The target is the GrpB protein of Pseudobutyrivibrio xylanivorans.

Target sequence: MQTHHLYVCPEDSAELKRHLAFRDYLRRHPQDREKYGNVKLEAARKYLDDIDKYIEYKSPVIEEIYASIGITK

Starting nanobody binder, numbered sequentially along the chain: QVQLQESGGGLVQAGGSLRLSCAASERTYSFDAMGWFRQGPGKEREFAAAIAINYDKTYYADSVKGRFTISRDNDKNTVYLQMNSLKPDDTAVYYCAAGDLTFGSSGRPSFIDVYWGQGTQVTVSS

In silico complex, binder last:
Amino acid sequence: MQTHHLYVCPEDSAELKRHLAFRDYLRRHPQDREKYGNVKLEAARKYLDDIDKYIEYKSPVIEEIYASIGITK
Amino acid sequence: QVQLQESGGGLVQAGGSLRLSCAASERTYSFDAMGWFRQGPGKEREFAAAIAINYDKTYYADSVKGRFTISRDNDKNTVYLQMNSLKPDDTAVYYCAAGDLTFGSSGRPSFIDVYWGQGTQVTVSS
Repeated sequence: MQTHHLYVCPEDSAELKRHLAFRDYLRRHPQDREKYGNVKLEAARKYLDDIDKYIEYKSPVIEEIYASIGITK
Repeated sequence: QVQLQESGGGLVQAGGSLRLSCAASERTYSFDAMGWFRQGPGKEREFAAAIAINYDKTYYADSVKGRFTISRDNDKNTVYLQMNSLKPDDTAVYYCAAGDLTFGSSGRPSFIDVYWGQGTQVTVSS
């Protein structure tokens, strides 16, 4: 069943659109989904006790994916 | 595929408490956070609480801080939301979410690559 993607809230709408586009892009691009999965595993291995570093380590790949979609963060 | 099963919703008088639970169906999932979003009548779905599973760090919306507590069990497949001092404004469908924790430009917690539960109704009467 197809679902509608967006009910817009003014203060959150741009971030919500970016996150929905990210999810939809990865569903359509298996190679980039694999790349993202790999960076998550690397980050978890390297930064077991430091969530800030874990998130920071993933950020370049997340930003590359947003750039491929054409959306600035 | 990750399936999320919420329970614990219901009707409660203002000032009361409820405890929501959400169980993830499979241990092979790769998400790093679980949490709760809520959608009140005529409103958009908004963040309520999250926990970063492997780091046990919790995050709360300002509207629920000091009243709601998110926790997880030791096997990391189940999260709970203890809701105290409930107000009529807390009336909403509460959705469990599992995904990868991120922070937008606003600094507000959000999830990417997210799975959603079907939701559980919480109604707080005055």

All structures and outcomes here are computed predictions, and none has been confirmed by experiment.

## Step 1: F103Y

F103Y adds a hydroxyl to a ring in the binder's CDR3 loop that rests on target I55. The binder bearing it is predicted to stick about as well as the parent sequence, meaning the best design so far, which stays in place. Y103 keeps I55 and hydrogen-bonds to target D52. The pose shifts and contacts form elsewhere, without evident benefit.

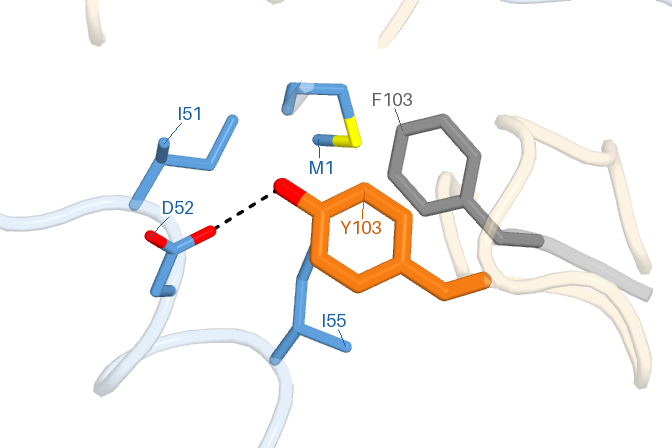
F103Y beside target D52 and I55, with the old side chain gray, the new one orange and target residues blue. Each close-up shows one of several predicted models, with close polar atoms joined by dashes; the text follows the consensus of the predictions, so the two can differ.

## Step 2: Y55F

Binder Y55, in CDR2, hydrogen-bonds to the backbone of target Y47 and lies against target L48, D49, D50, I51 and Y54. For Y55F, the model expects binding to hold, and the parent sequence stands. F55 loses only the hydrogen bond, suggesting that the ring matters more than its hydroxyl.

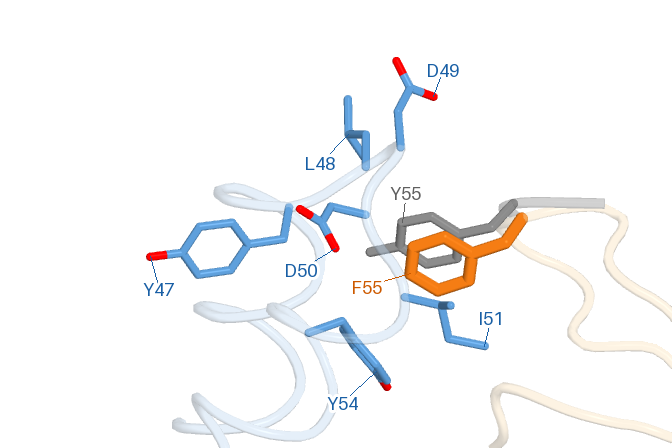
Y55F with target residues Y47 to I51 and Y54.

## Step 3: A52K

A52K lengthens a CDR2 residue that grazes target I51. The mutation is predicted to reduce affinity and is dropped. No reliable complex emerges, perhaps because a long, charged lysine fits poorly beside this hydrophobic residue.

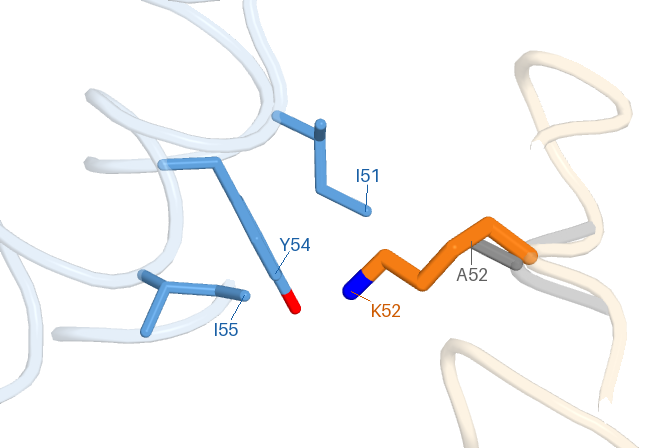
A52K laid onto the earlier pose, near target I51, Y54 and I55.

## Step 4: Y59R/D100L

Binder Y59 brushes target I51, while D100 in CDR3 sits against target Y36 and K40, forming a hydrogen bond and a salt bridge respectively. The binder bearing Y59R/D100L is predicted to stick less well than the parent sequence and is set aside. Its placement is uncertain. Leucine can make neither polar bond, a plausible cost, though Y59R may contribute.

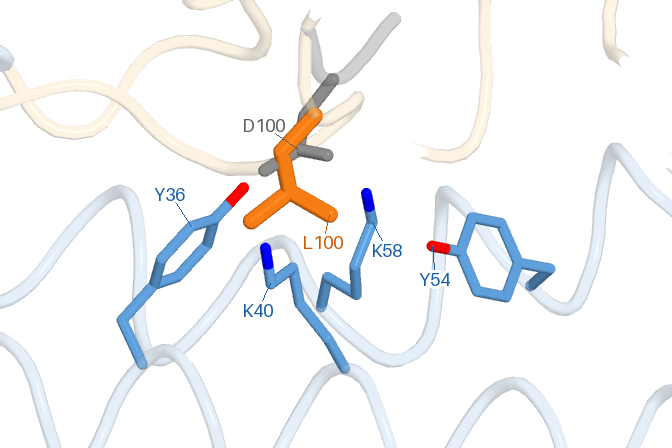
D100L laid onto the earlier pose, near target Y36 and K40.

## Step 5: N54R/F103Y

Binder N54, in CDR2, just reaches target L48, and binder F103 rests on target I55. For N54R/F103Y, the model expects binding to rise, and both mutations are kept. In a shifted pose, R54 leans on and hydrogen-bonds to target Y54, while Y103 meets target I55 and E56 and bonds to the D52 backbone. The backbones of binder L101 and V114 gain hydrogen bonds to target K58 and R23. Since F103Y alone is neutral, the gain probably needs R54, alone or in concert with Y103.

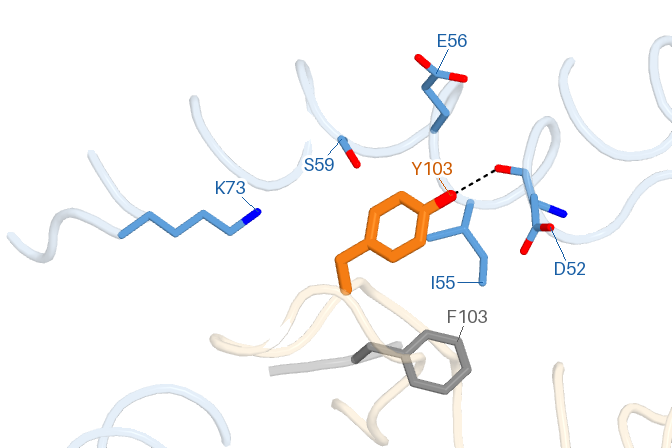
F103Y with target D52, I55 and E56.

## Step 6: D100S/L101Y

Binder D100 engages target Y36 and K40, and its neighbour L101 touches target I55 and bonds through its backbone to target K58. D100S/L101Y is a strongly affinity-reducing change in the model and is rejected. The pose is unresolved. A lost salt bridge, crowding by tyrosine, or both could be responsible.

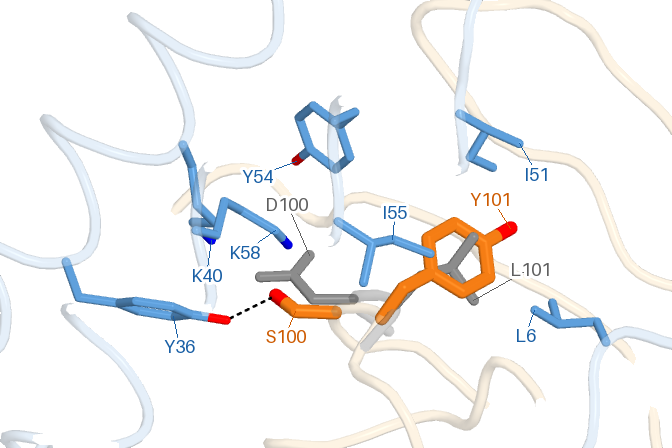
D100S/L101Y among target Y36, K40, I55 and K58.

## Step 7: D100N/S110G

D100N/S110G removes the charge facing target K40 and a serine that skims target E15 and H19. This binder is predicted to stick far less well than the parent sequence, which is retained. It has no dependable pose. Asparagine nearly matches aspartate in shape, hinting that charge matters, but glycine could also loosen CDR3.

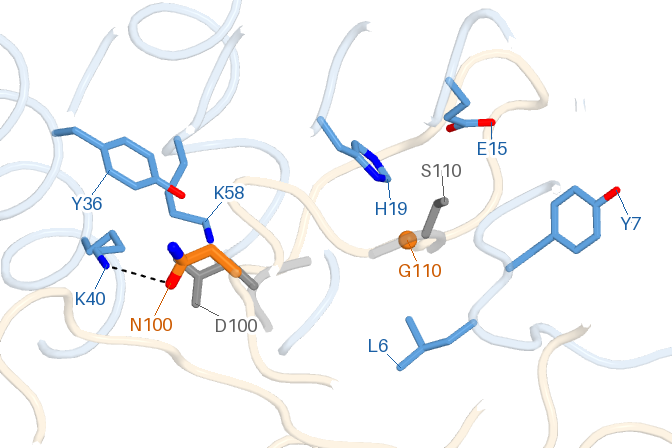
D100N/S110G with target E15, H19, Y36 and K40.

## Step 8: Y103F/I112P

Binder Y103 contacts target D52, I55 and E56, and binder I112 lies against target H19 and F22. For Y103F/I112P, the model expects binding to fall, and the pair is dropped. The complex is poorly defined. Proline may distort the loop, although the missing hydroxyl could also count.

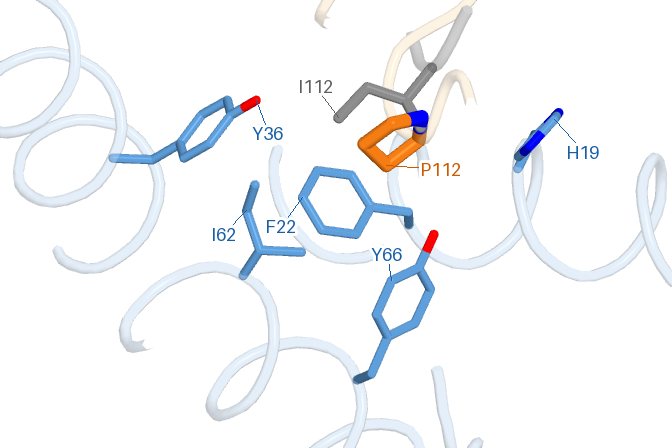
I112P near target H19, F22 and I62.

## Step 9: R108K

Binder R108 pairs with target D12 in the starting design but has no lasting partner in the parent sequence. R108K is computed to be affinity-neutral and is not adopted. Lysine finds no regular partner either, which may explain the tolerance.

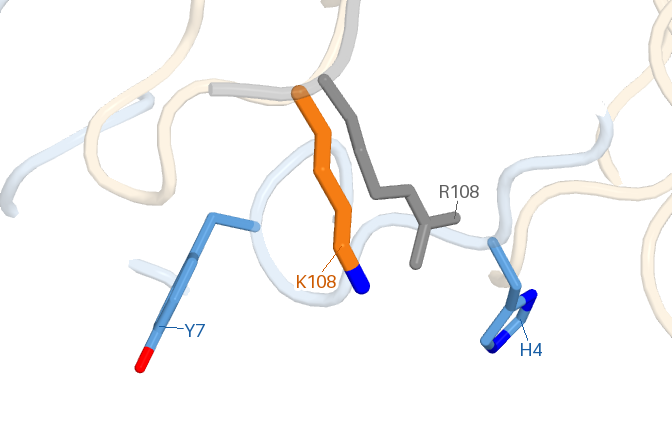
R108K with target H4 and Y7.

## Step 10: I112N/Y115R

Binder I112 touches target H19 and F22, and binder Y115 rests on target R23. With I112N/Y115R, the binder is predicted to stick worse than the parent sequence, so neither is kept. The model cannot place it reliably. A polar amide may suit F22 poorly, and arginine may repel R23.

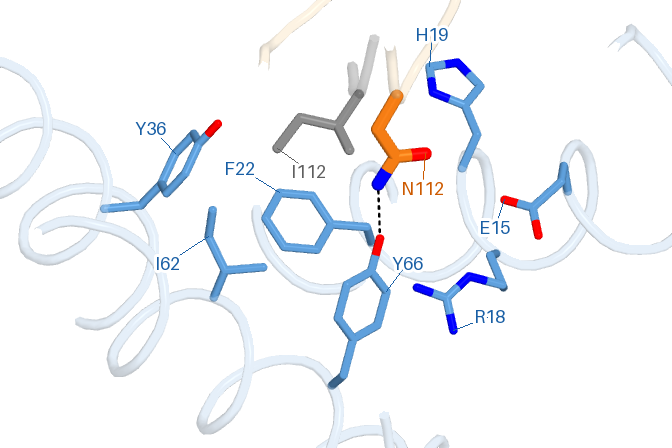
I112N among target H19, F22, Y36 and I62.

## Step 11: Y55K/P109N

Binder Y55 lines the target's Y47 to I51 stretch and Y54, while binder P109 touches target I55. For Y55K/P109N, binding is expected to fall, and the parent sequence remains. No trustworthy pose results. Lysine lacks the broad ring that tyrosine and phenylalanine share, a possible cause, but losing proline's rigidity is another.

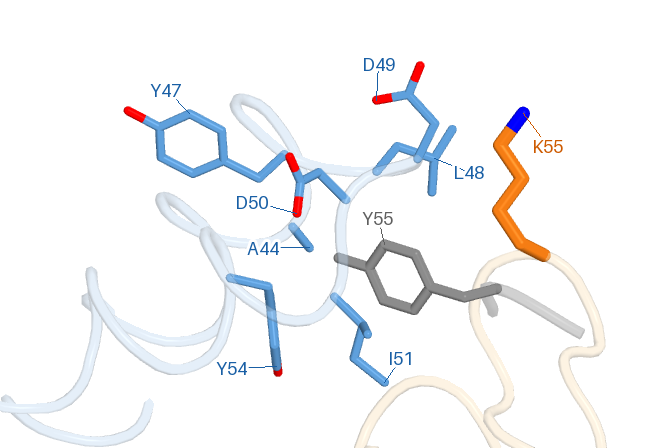
Y55K beside target Y47 to I51 and Y54.

## Step 12: S110D

S110D puts a negative charge where the binder's serine only brushes target E15 and H19. It is a predicted affinity-enhancing change and is carried forward. D110 forms a salt bridge with target R18, which apparently outweighs the like charge of nearby E15. As the pose adjusts, binder T102 reaches target I62 and binder I112 leaves target H19.

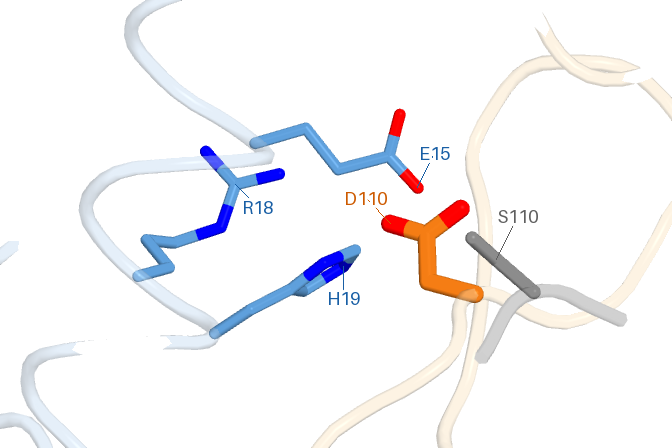
S110D with target E15, R18 and H19.

## Step 13: P109V/I112V

Binder P109 rests on target I55, and binder I112 now on target F22 and I62. The binder bearing P109V/I112V is predicted to stick better than the parent sequence and replaces it. V109 has no persistent contact, whereas V112 keeps both partners and adds target Y66. The binder resettles, its framework E44 hydrogen-bonding to target S13 and the A14 backbone while its T102 leaves I62. A reshaped CDR3 may seat better, though neither mutation is tested alone.

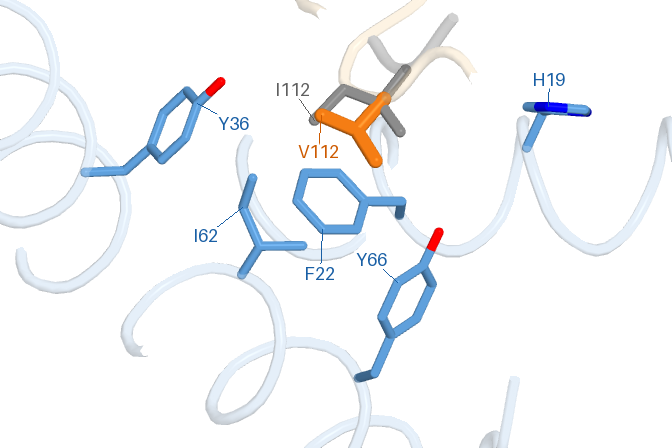
I112V among target F22, I62 and Y66.

## Step 14: Y29D/F31L

In the binder's CDR1, Y29 has no consistent target contact and F31 grazes target K40. For Y29D/F31L, the model expects binding to rise, and both join the parent sequence. D29 still lacks a partner and L31 still only grazes K40, so the contacts do not explain the gain.

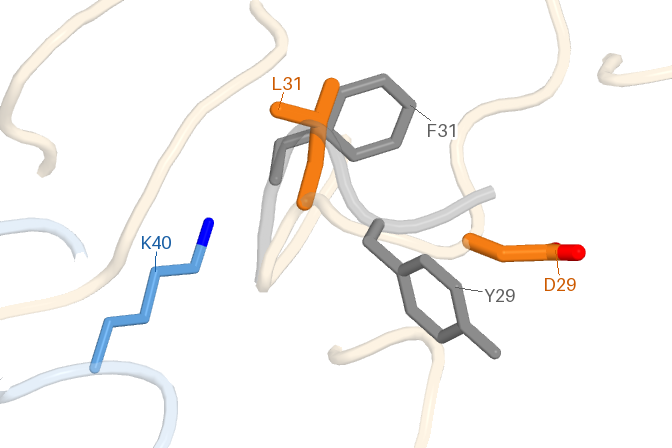
Y29D/F31L with target K40.

## Step 15: D100L/Y103V

Binder D100 holds target Y36 and K40, while binder Y103 hydrogen-bonds to target D52 and leans on D52 and I55. D100L/Y103V is predicted to reduce affinity sharply and is discarded. The bound arrangement is uncertain. Neither new side chain can make polar bonds, so either loss may contribute.

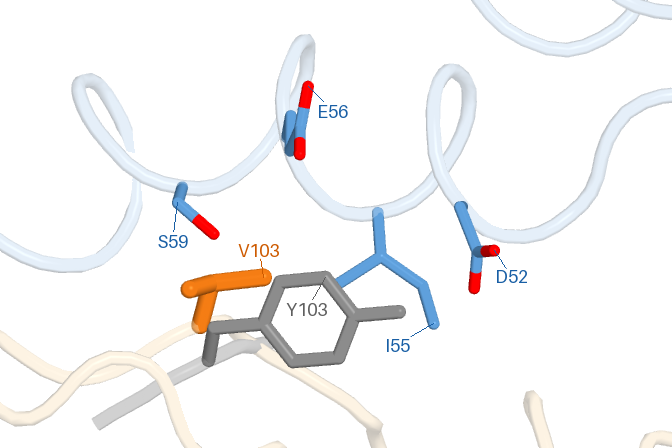
Y103V near target D52, I55 and E56.

## Step 16: D113A

Binder D113, in CDR3, forms a salt bridge with target R33 and fits against target F22 and L26. The binder bearing D113A is predicted to stick far worse than the parent sequence and is dropped. A113 merely brushes target L16, and the binder moves, gaining some contacts but losing its E44 hydrogen bonds and the contact of its F37 with target H19. The aspartate probably helps to set the whole pose.

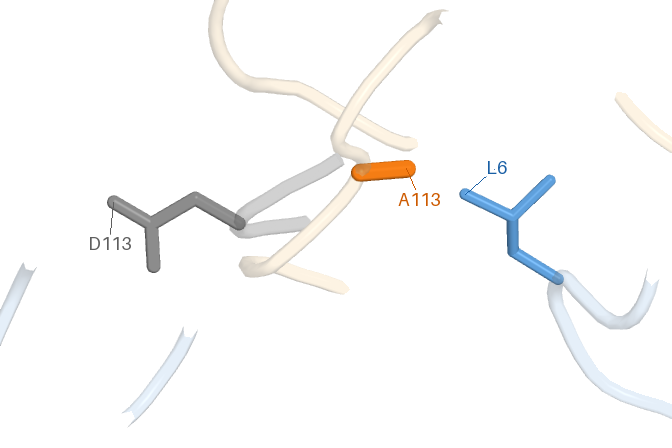
D113A with target L6, the old binder laid onto the new pose.

## Step 17: D100H/D113G

D100H/D113G replaces the binder aspartates paired with target K40 and R33. The model expects binding to fall steeply, and the parent sequence stands. No credible pose is found, plausibly because both salt bridges are gone, although losing D113 might suffice.

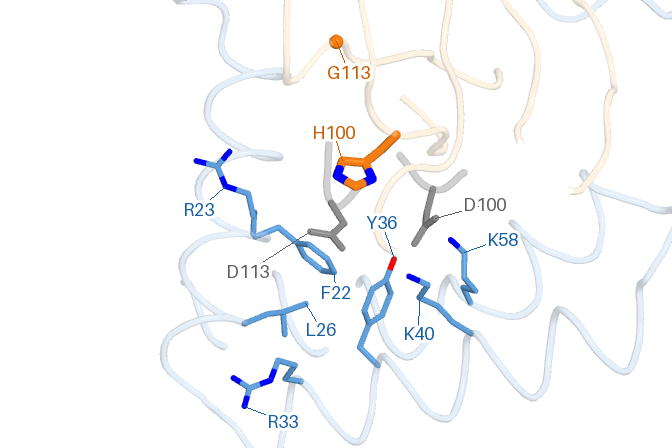
D100H/D113G with target F22, R33, Y36 and K40.

## Step 18: D113E

D113E adds one methylene to the binder side chain that meets target F22, L26 and R33. The change is computed to be strongly affinity-reducing and is not kept. E113 retains F22 and the R33 salt bridge but trades L26 for target R23. Binder E44, R45 and V112 lose contacts with target A14, L16 and Y66 respectively. Charge alone seems insufficient, and aspartate's shorter reach probably matters too.

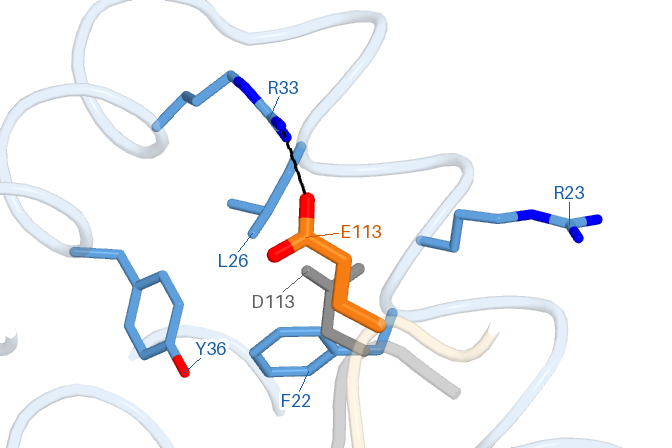
D113E beside target F22, R23, L26 and R33.

## What the target wants

The best design comes from step 14, carries N54R/F103Y, S110D, P109V/I112V and Y29D/F31L, and is predicted to bind far better than the start, with a confidently modelled interface.

Final sequence: QVQLQESGGGLVQAGGSLRLSCAASERTDSLDAMGWFRQGPGKEREFAAAIAIRYDKTYYADSVKGRFTISRDNDKNTVYLQMNSLKPDDTAVYYCAAGDLTYGSSGRVDFVDVYWGQGTQVTVSS

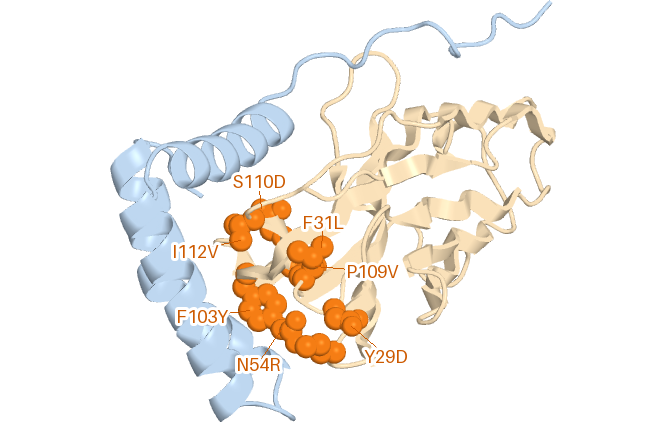
The final complex, with the target pale blue, the binder pale orange and side chains that differ from the start as orange spheres.

The predictions favor CDR3 aspartates facing the target's basic residues: D113 at R33, D110 at R18 and probably D100 at K40, although D100 is never mutated alone. Around them, they favor a compact hydrophobic residue at binder position 112 against target F22, I62 and Y66, and an aromatic ring at binder position 55, with or without a hydroxyl. Binder R54 and Y103 are favored together, hydrogen-bonding to target Y54 and D52.

They disfavor trimming or lengthening binder D113 and placing lysine at binder position 52. On the weaker evidence of paired mutations, they also disfavor removing the charge at 100, lysine at 55, and proline or asparagine at 112.